# Side-chain replacements in a minibinder for a MarR family regulator

The target is a DNA-binding MarR family transcriptional regulator from Paenibacillus, or possibly one domain of it. The site is mostly helical and combines nonpolar side chains with charged ones.

Target sequence: MDEEHYERTIQILHSFREIQQIYYQLLSKAAHQHGITPQQFMVLRSLALNPEMKLAELSDELHLGNSTTSGIVDRMVEAELVTRERSQADRRSVTLRLAEKGEQIWKRLTERKMEWITPFMQMSAEDQLALLRIHKQFAHILQQYRKED

Starting binder, 78 residues: SKIEVVVVKLVNKGVLKFFKRVRESENVRNMGKMIEDAVDEFSEEYAKELKEKGYSDEEVEEIIKKFREQLKDTLKNL

The two are predicted to dock like this:
């Protein structure tokens, strides 16, 4: 096996992880500046994309237990980030949605993401397509092993 | 390919246009709906532009199908 080819392959995989870690650190720092924990961030995202979720639906999306999710939601209601509302379609069920404060934090986080990605929009379409092609090749190779169990 | 280059350029344009819409909005209480509405609106606008530029109906259909999928995925995952 060509040692340099092997080393470059490993460097590419580390580069994917490094970029993901930098982006996550930017998101975590921005959320933290608004007093938002990582789990609270995940709740804000879910409710911003799908308002009026039931607790069980949110728990499933986050891959958390109902009691764990309930505790996170309770703290977010206390912080005025989320509200509980009685469903009009089913008066016995309660749905969750962003409160005004939670909505404004999410809007500002979205604006911060725009600031971070706008410079990448100046990349050529050819470079963007090359990156997409390469990432798809790696994903395809790895997906085969995930299916072998 | 020629179609893939067009799709990437349209997705980039759509992302920037969507973020301008977010910045100008008073609230983002239902960003999921904002995304769906933008995908629909931009698809109609860009389909007309592609036809005016001389793309065949088959090319426009393929480009818009890929555009819709990629824009929606991008906006939901940013």
């Amino acid at each position: 096996m060509d040692e340099e080819h092997y080393e470059r392959t490993i460097q590419i995989l580390h580069s994917f992880r490094e970029i993901q870690q930098i982006y996550y650190q930017l998101l975590s720092k921005a959320a933290h500046q608004h007093g938002i924990t990582p789990q609270q961030f995940m709740v804000l995202r879910s409710l911003a994309l799908n308002p009026e979720m039931k607790l069980a639906e949110l728990s499933d999306e986050l891959h958390l237990g109902n009691s764990t999710t309930s505790g996170i939601v309770d703290r977010m209601v206390e912080a005025e980030l989320v509200t509980r509302e009685r469903s009009q379609a089913d008066r016995r069920s309660v749905t969750l949605r962003l409160a005004e404060k939670g909505e404004q934090i999410w809007k500002r986080l979205t604006e911060r993401k725009m600031e971070w990605i706008t410079p990448f929009m100046q990349m050529s379409a050819e470079d963007q397509l090359a990156l997409l092609r390469i990432h798809k090749q790696f994903a395809h190779i790895l997906q085969q092993y995930r299916k072998e169990d | 390919s020629k179609i893939e280059v067009v799709v990437v350029k349209l997705v980039n344009k759509g992302v920037l246009k969507f973020f301008k819409r977010v910045r100008e909005s008073e609230n983002v209480r239902n960003m999921g709906k904002m995304i769906e509405d933008a995908v629909d609106e931009f698809s109609e606008e860009y389909a007309k532009e592609l036809k005016e530029k001389g793309y065949s109906d088959e090319e426009v259909e393929e480009i818009i199908k890929k555009f819709r999928e990629q824009l929606k995925d991008t906006l939901k995952n940013l």

The binder's first helix lies along the target from Thr110 to Leu129. The following loop and the start of the second helix meet target Glu103, Lys107 and Ala48, while the binder's C-terminus reaches target Arg45 and Lys113.

All structures are computed, and every effect on binding is a prediction from how the modelled interface scores, with nothing measured. Each variant is built on the current lead, the best design so far, and compared with it.

## Val28 to Tyr

Replacing binder Val28 with Tyr scores below the starting design. In the loop after the first helix, valine rests against target Lys107 and makes a backbone hydrogen bond to target Glu103. Tyrosine keeps only the Lys107 contact, perhaps because its large ring displaces the loop. Valine stays.

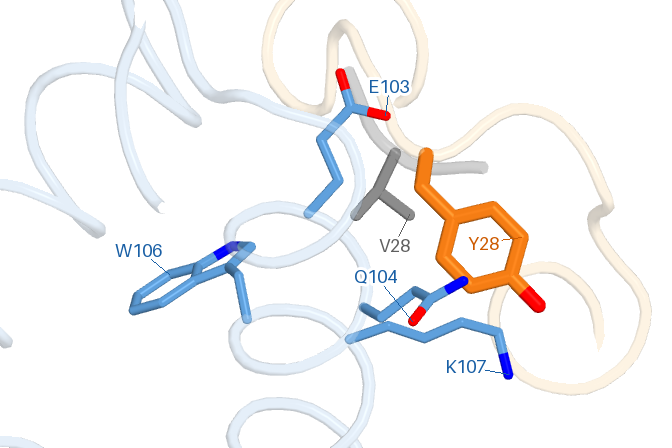
Val28 to Tyr near target Glu103, Trp106 and Lys107, with the old side chain gray, the new one orange and target residues blue. These views use one predicted model apiece and draw its polar contacts as dashes; the text counts only contacts that most of the models share.

## Lys9 to Gly

Lys9 to Gly, in the binder's first helix, scores about level with the current lead. Lysine touches target Ala125, whereas glycine has no steady partner. That contact appears to matter little, but with no gain the replacement is dropped.

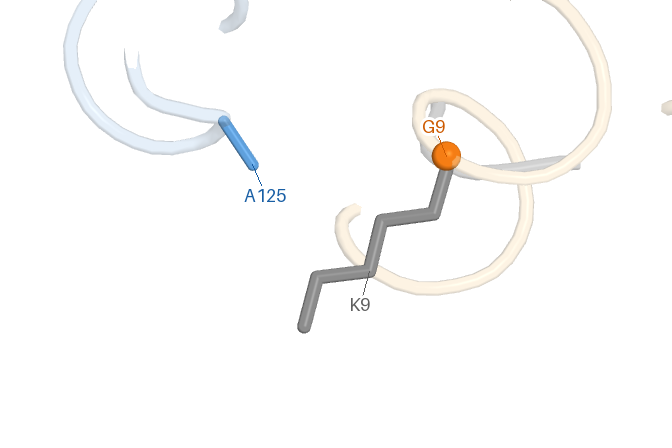
Lys9 to Gly beside target Ala125.

## Val6 to Ala, Asn27 to Asp, Val28 to Thr and Val60 to Thr

Together these four replacements score below the current lead and are set aside. Binder positions 6 and 60 have no steady target contact before or after. Thr28 preserves valine's contacts and adds a hydrogen bond to target Glu103, but Asp27 puts a negative charge near that glutamate, where neutral asparagine lay. Binder Phe19 also loses target Ile117. Repulsion is a plausible cause, though no replacement is isolated.

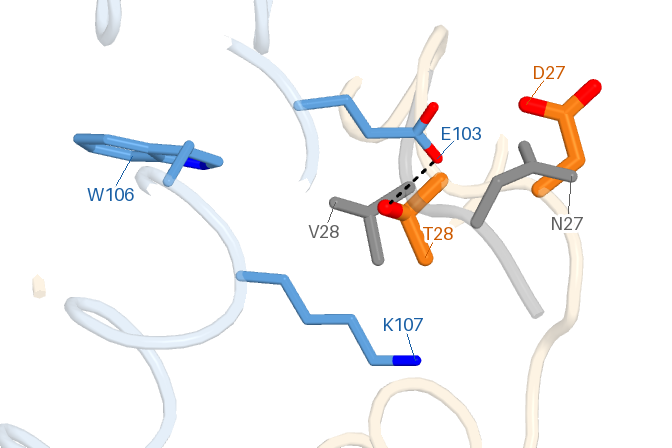
Val28 to Thr and Asn27 to Asp near target Glu103, Trp106 and Lys107.

## Val8 to Ser, Leu16 to Ile, Val22 to Ala and Arg23 to His

This variant of the first helix scores far below the current lead and is discarded. The model cannot place it reliably, so only the old contacts are informative. Binder Val8 sits against target Ala125, Gln128 and Leu129, and Leu16 against target Met121, while Val22 and Arg23 only graze the surface. A small polar serine may suit Val8's largely nonpolar patch poorly, but any of the four could contribute.

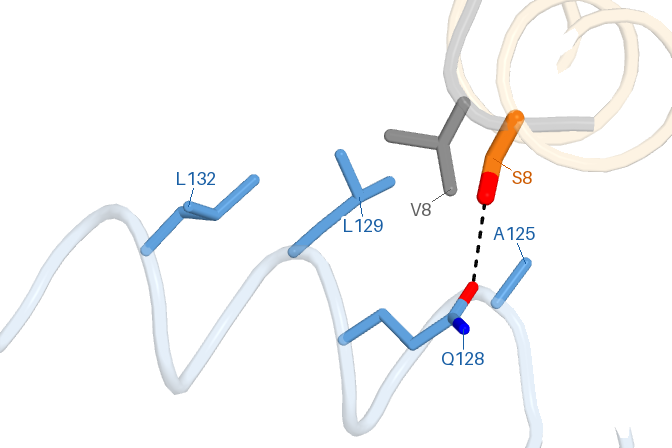
Val8 to Ser near target Ala125, Gln128, Leu129 and Leu132.

## Ser25 to Glu, Arg29 to Glu, Lys76 to Phe and Asn77 to Ile

The combination scores far below the current lead, with no dependable binding arrangement, and is not kept. In the lead, binder Ser25 skims target Lys107, Arg29 forms a salt bridge with target Glu103, and Lys76 and Asn77 hydrogen-bond to target Arg45. Glu29 would turn an attraction into a repulsion, and isoleucine has no side-chain hydrogen-bonding group. These possible costs cannot be separated here.

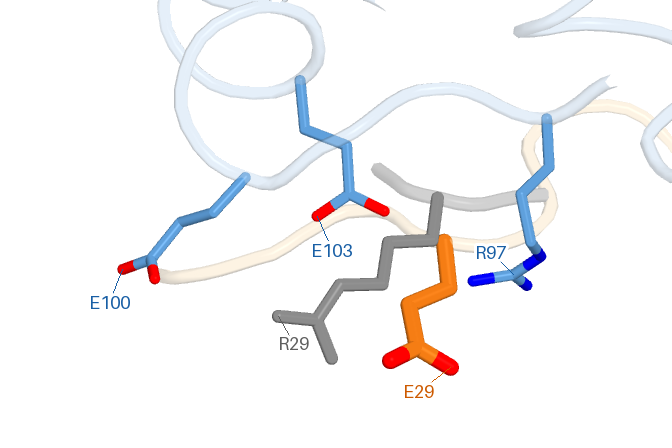
Arg29 to Glu near target Arg97, Glu100 and Glu103.

## Val15 to Phe

With Val15 to Phe, the binder scores above the current lead. From the first helix, valine reaches only target Met121, whereas phenylalanine spans Met114, Ile117 and Met121. The ring probably helps by covering more of this nonpolar patch. Other contacts shift: binder Phe18 gains target Met114, Leu16 moves from target Met121 to Thr118, and Arg29 loses its salt bridge. This variant becomes the current lead.

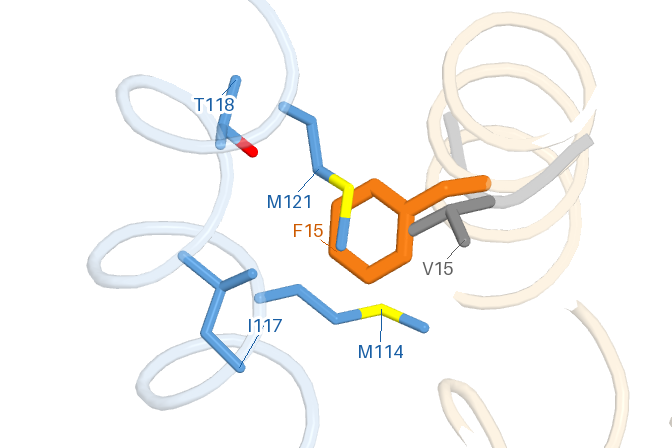
Val15 to Phe among target Met114, Ile117, Thr118 and Met121.

## Val28 to Tyr, with Phe15 present

In this background, Val28 to Tyr scores far below the current lead. Tyrosine again keeps target Lys107 but gives up Glu103, including the backbone hydrogen bond. Binder Val22 also loses its backbone hydrogen bond to Lys107. The repeated loss suggests that the loop seats poorly with so large a residue, and valine is retained.

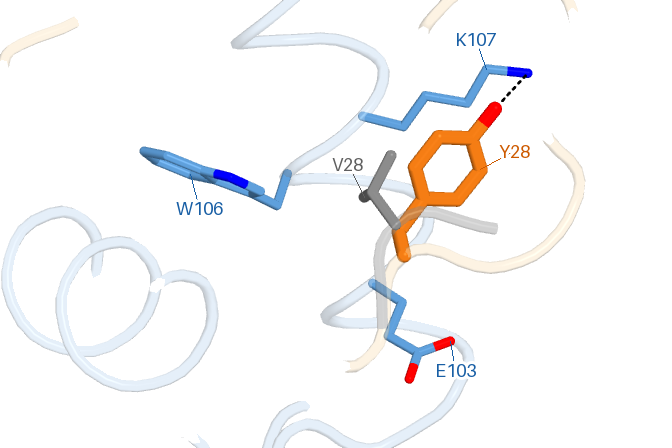
Val28 to Tyr beside target Glu103, Trp106 and Lys107.

## Arg23 to Lys

Exchanging binder Arg23 for Lys scores on a par with the current lead. Arginine, late in the first helix, touches target Glu111 and forms a salt bridge with Glu115. Lysine keeps the charge but only brushes target Lys107 and Glu111. The bridge seems dispensable in this design, though arginine stays.

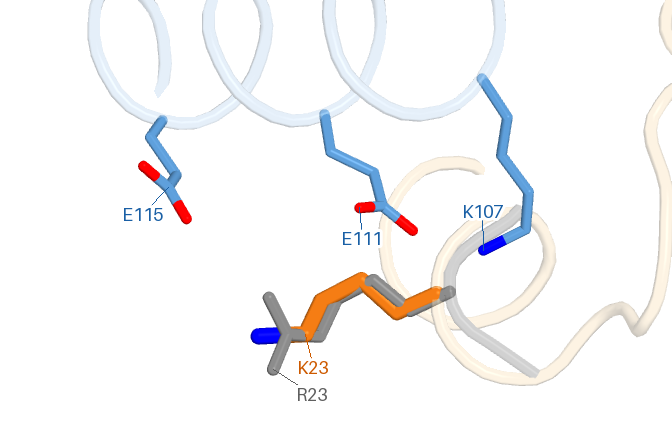
Arg23 to Lys near target Lys107, Glu111 and Glu115.

## Asn27 to Ser

Asn27 to Ser scores much the same as the current lead and is not adopted. In the binder's loop, serine turns a marginal contact with target Glu103 into a hydrogen bond, and Arg29 gains a backbone bond to the same residue. Binder Val28 loses its packing against Glu103, which may offset these additions.

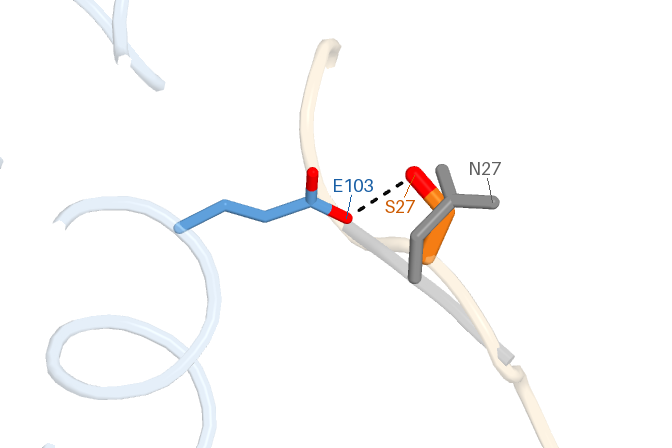
Asn27 to Ser beside target Glu103.

## Thr74 to Val

The score is essentially unchanged by Thr74 to Val, in the binder's third helix. Threonine only just reaches target Met121, and valine makes no steady contact. The position seems peripheral, and threonine remains.

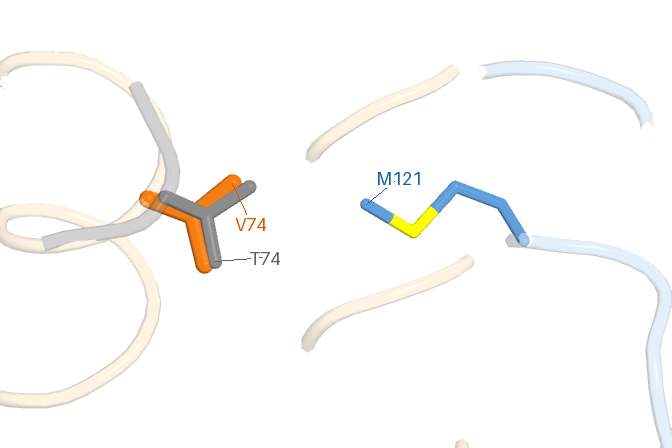
Thr74 to Val near target Met121.

## Lys76 to Pro

Binder Lys76 to Pro scores below the current lead and is dropped. Both residues make a backbone hydrogen bond to target Arg45, so the contacts do not explain the decline. Proline may strain the end of the third helix.

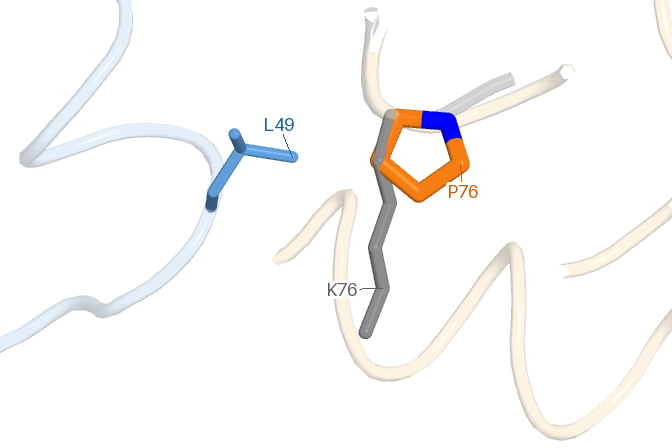
Lys76 to Pro near target Leu49.

## Asn77 to Lys

Changing binder Asn77 to Lys scores roughly even with the current lead. Asparagine's hydrogen bond to target Arg45 gives way to a glancing contact, suggesting that this bond near the C-terminus contributes little. The lead keeps asparagine.

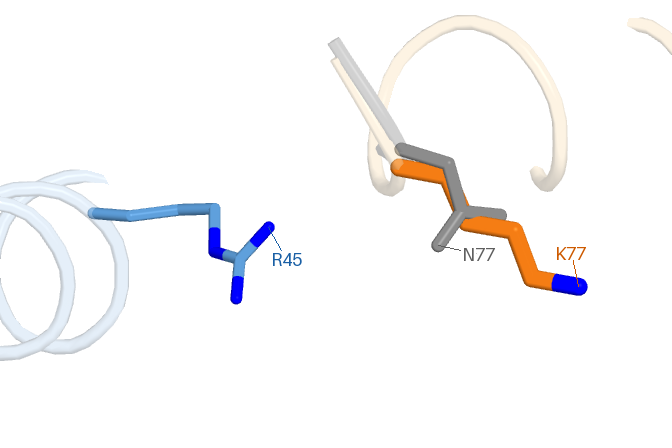
Asn77 to Lys beside target Arg45.

## Val22 to Phe

Val22 to Phe scores above the current lead and takes its place. Late in the binder's first helix, valine touches target Met114 and makes a backbone hydrogen bond to Lys107. Phenylalanine lies across target Lys107, Thr110, Glu111 and Met114, probably benefiting from the nonpolar stems of the charged residues as well as the methionine. Binder Arg23 now supplies a backbone bond to Lys107 and Arg29 regains its salt bridge, although Asn12 loses its hydrogen bond to target Gln128.

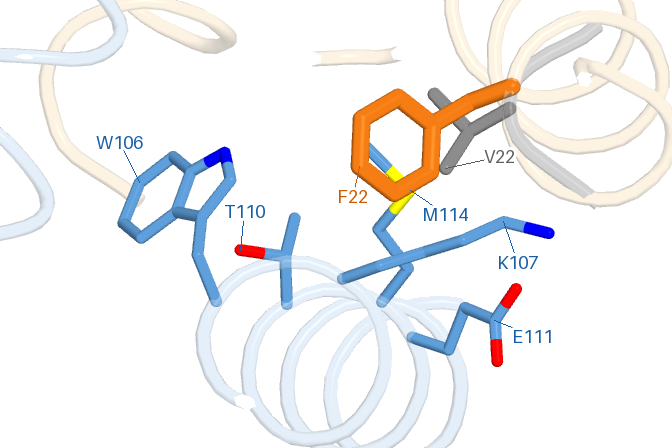
Val22 to Phe among target Trp106, Lys107, Thr110, Glu111 and Met114.

## Ser25 to Ala

The binder loop replacement Ser25 to Ala scores about equal to the current lead. The backbone hydrogen bond to target Lys107 disappears, as does one between binder Gly32 and target Ala48. Neither appears essential, but alanine brings no gain and is left out.

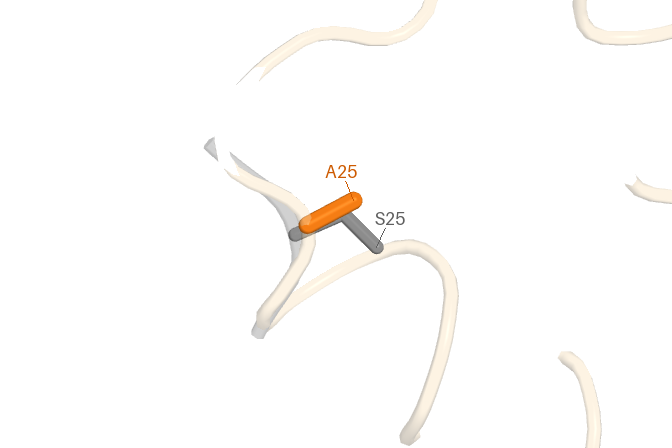
Ser25 to Ala, with no target residue close enough to be drawn.

## Val7 to Ala, Phe19 to Lys, Met31 to Phe and Val60 to Thr

These four replacements score above the current lead, and all are carried forward. Binder positions 7 and 60 make no steady target contact. Phe19 lay against target Glu111, Met114 and Glu115. Lys19 keeps Met114 and adds a hydrogen bond to target Thr118, and its charge may suit the acidic surroundings.

At the start of the binder's second helix, Phe31 retains methionine's contacts with target Ala48, Leu49 and Trp106, including the backbone hydrogen bond to Ala48. A rigid ring may fill this nonpolar patch better. Binder Arg23 also regains its salt bridge to target Glu115. Credit belongs to the set, since none is tested alone.

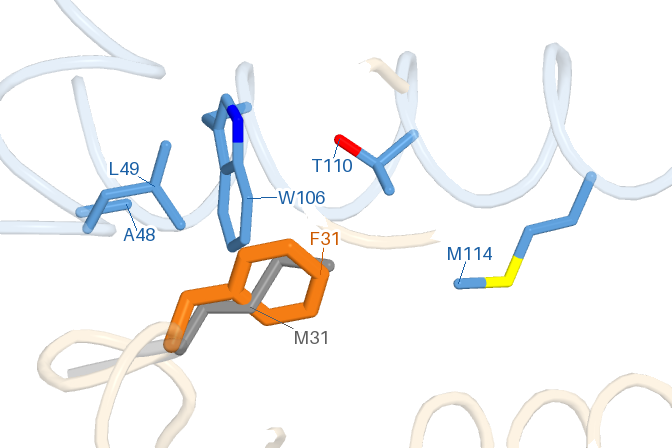
Met31 to Phe near target Ala48, Leu49, Trp106, Thr110 and Met114.

## Phe15 to Asp, Gly32 to Asn, Lys76 to Arg and Leu78 to Asn

This set scores far below the current lead and is discarded. Binder Asp15 only grazes target Met121, abandoning the patch that phenylalanine covered. Asn78 keeps the backbone bond to target Lys113 but loses leucine's contacts with Arg45 and Met114. Asn32 gains contact with target Leu49, and Arg76 a backbone bond to Arg45, while binder Phe18, Lys19 and Arg23 each lose an interaction. Lost nonpolar packing is a likely cause, consistent with the earlier gain from Phe15, though the four effects are mixed.

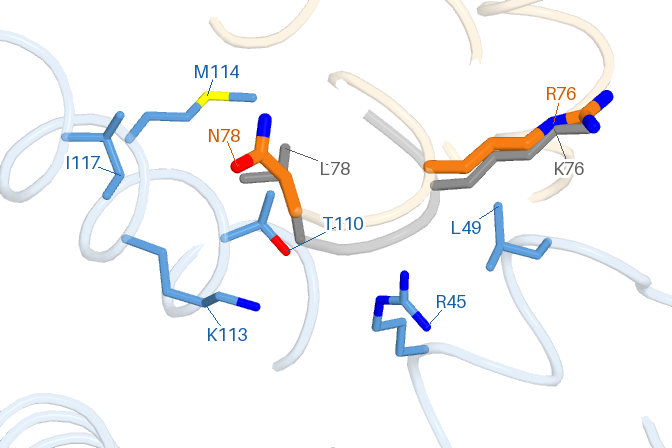
Leu78 to Asn and Lys76 to Arg near target Arg45, Leu49, Lys113 and Met114.

## The overall best design

The best design carries Val7 to Ala, Val15 to Phe, Phe19 to Lys, Val22 to Phe, Met31 to Phe and Val60 to Thr. It scores far above the start, with a confidently predicted interface.

Final sequence: SKIEVVAVKLVNKGFLKFKKRFRESENVRNFGKMIEDAVDEFSEEYAKELKEKGYSDEETEEIIKKFREQLKDTLKNL

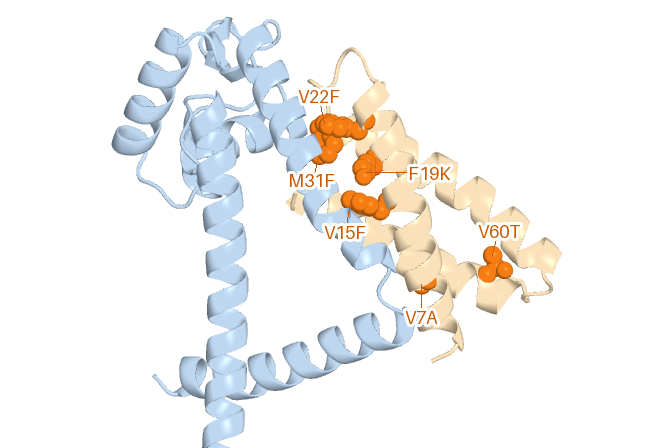
The whole final complex, with the target pale blue, the binder pale orange and side chains that differ from the start as orange spheres.

## What the predictions favor

The clearest preference is for large nonpolar side chains around target Met114. Binder Phe15 covers target Met114, Ile117 and Met121, and Phe22 covers the surface from Trp106 to Met114. Each raises the score on its own. Binder Phe31 against target Ala48, Leu49 and Trp106, and Lys19 beside target Thr118, are supported only as part of a group.

The predictions favor a compact residue such as valine at binder position 28, preserving the backbone bond to target Glu103. Binder Val8 near target Leu129, Arg29 at Glu103 and Leu78 at Met114 are sensible to keep, although each is changed only alongside others. Single replacements at binder positions 9, 23, 25, 27, 74 and 77 make little difference, even when a hydrogen bond is gained or lost.

The predictions disfavor tyrosine at binder position 28 and proline at 76. More tentatively, they argue against acidic residues facing target Glu103 and against polar residues in place of the binder's nonpolar contacts at 8, 15 and 78.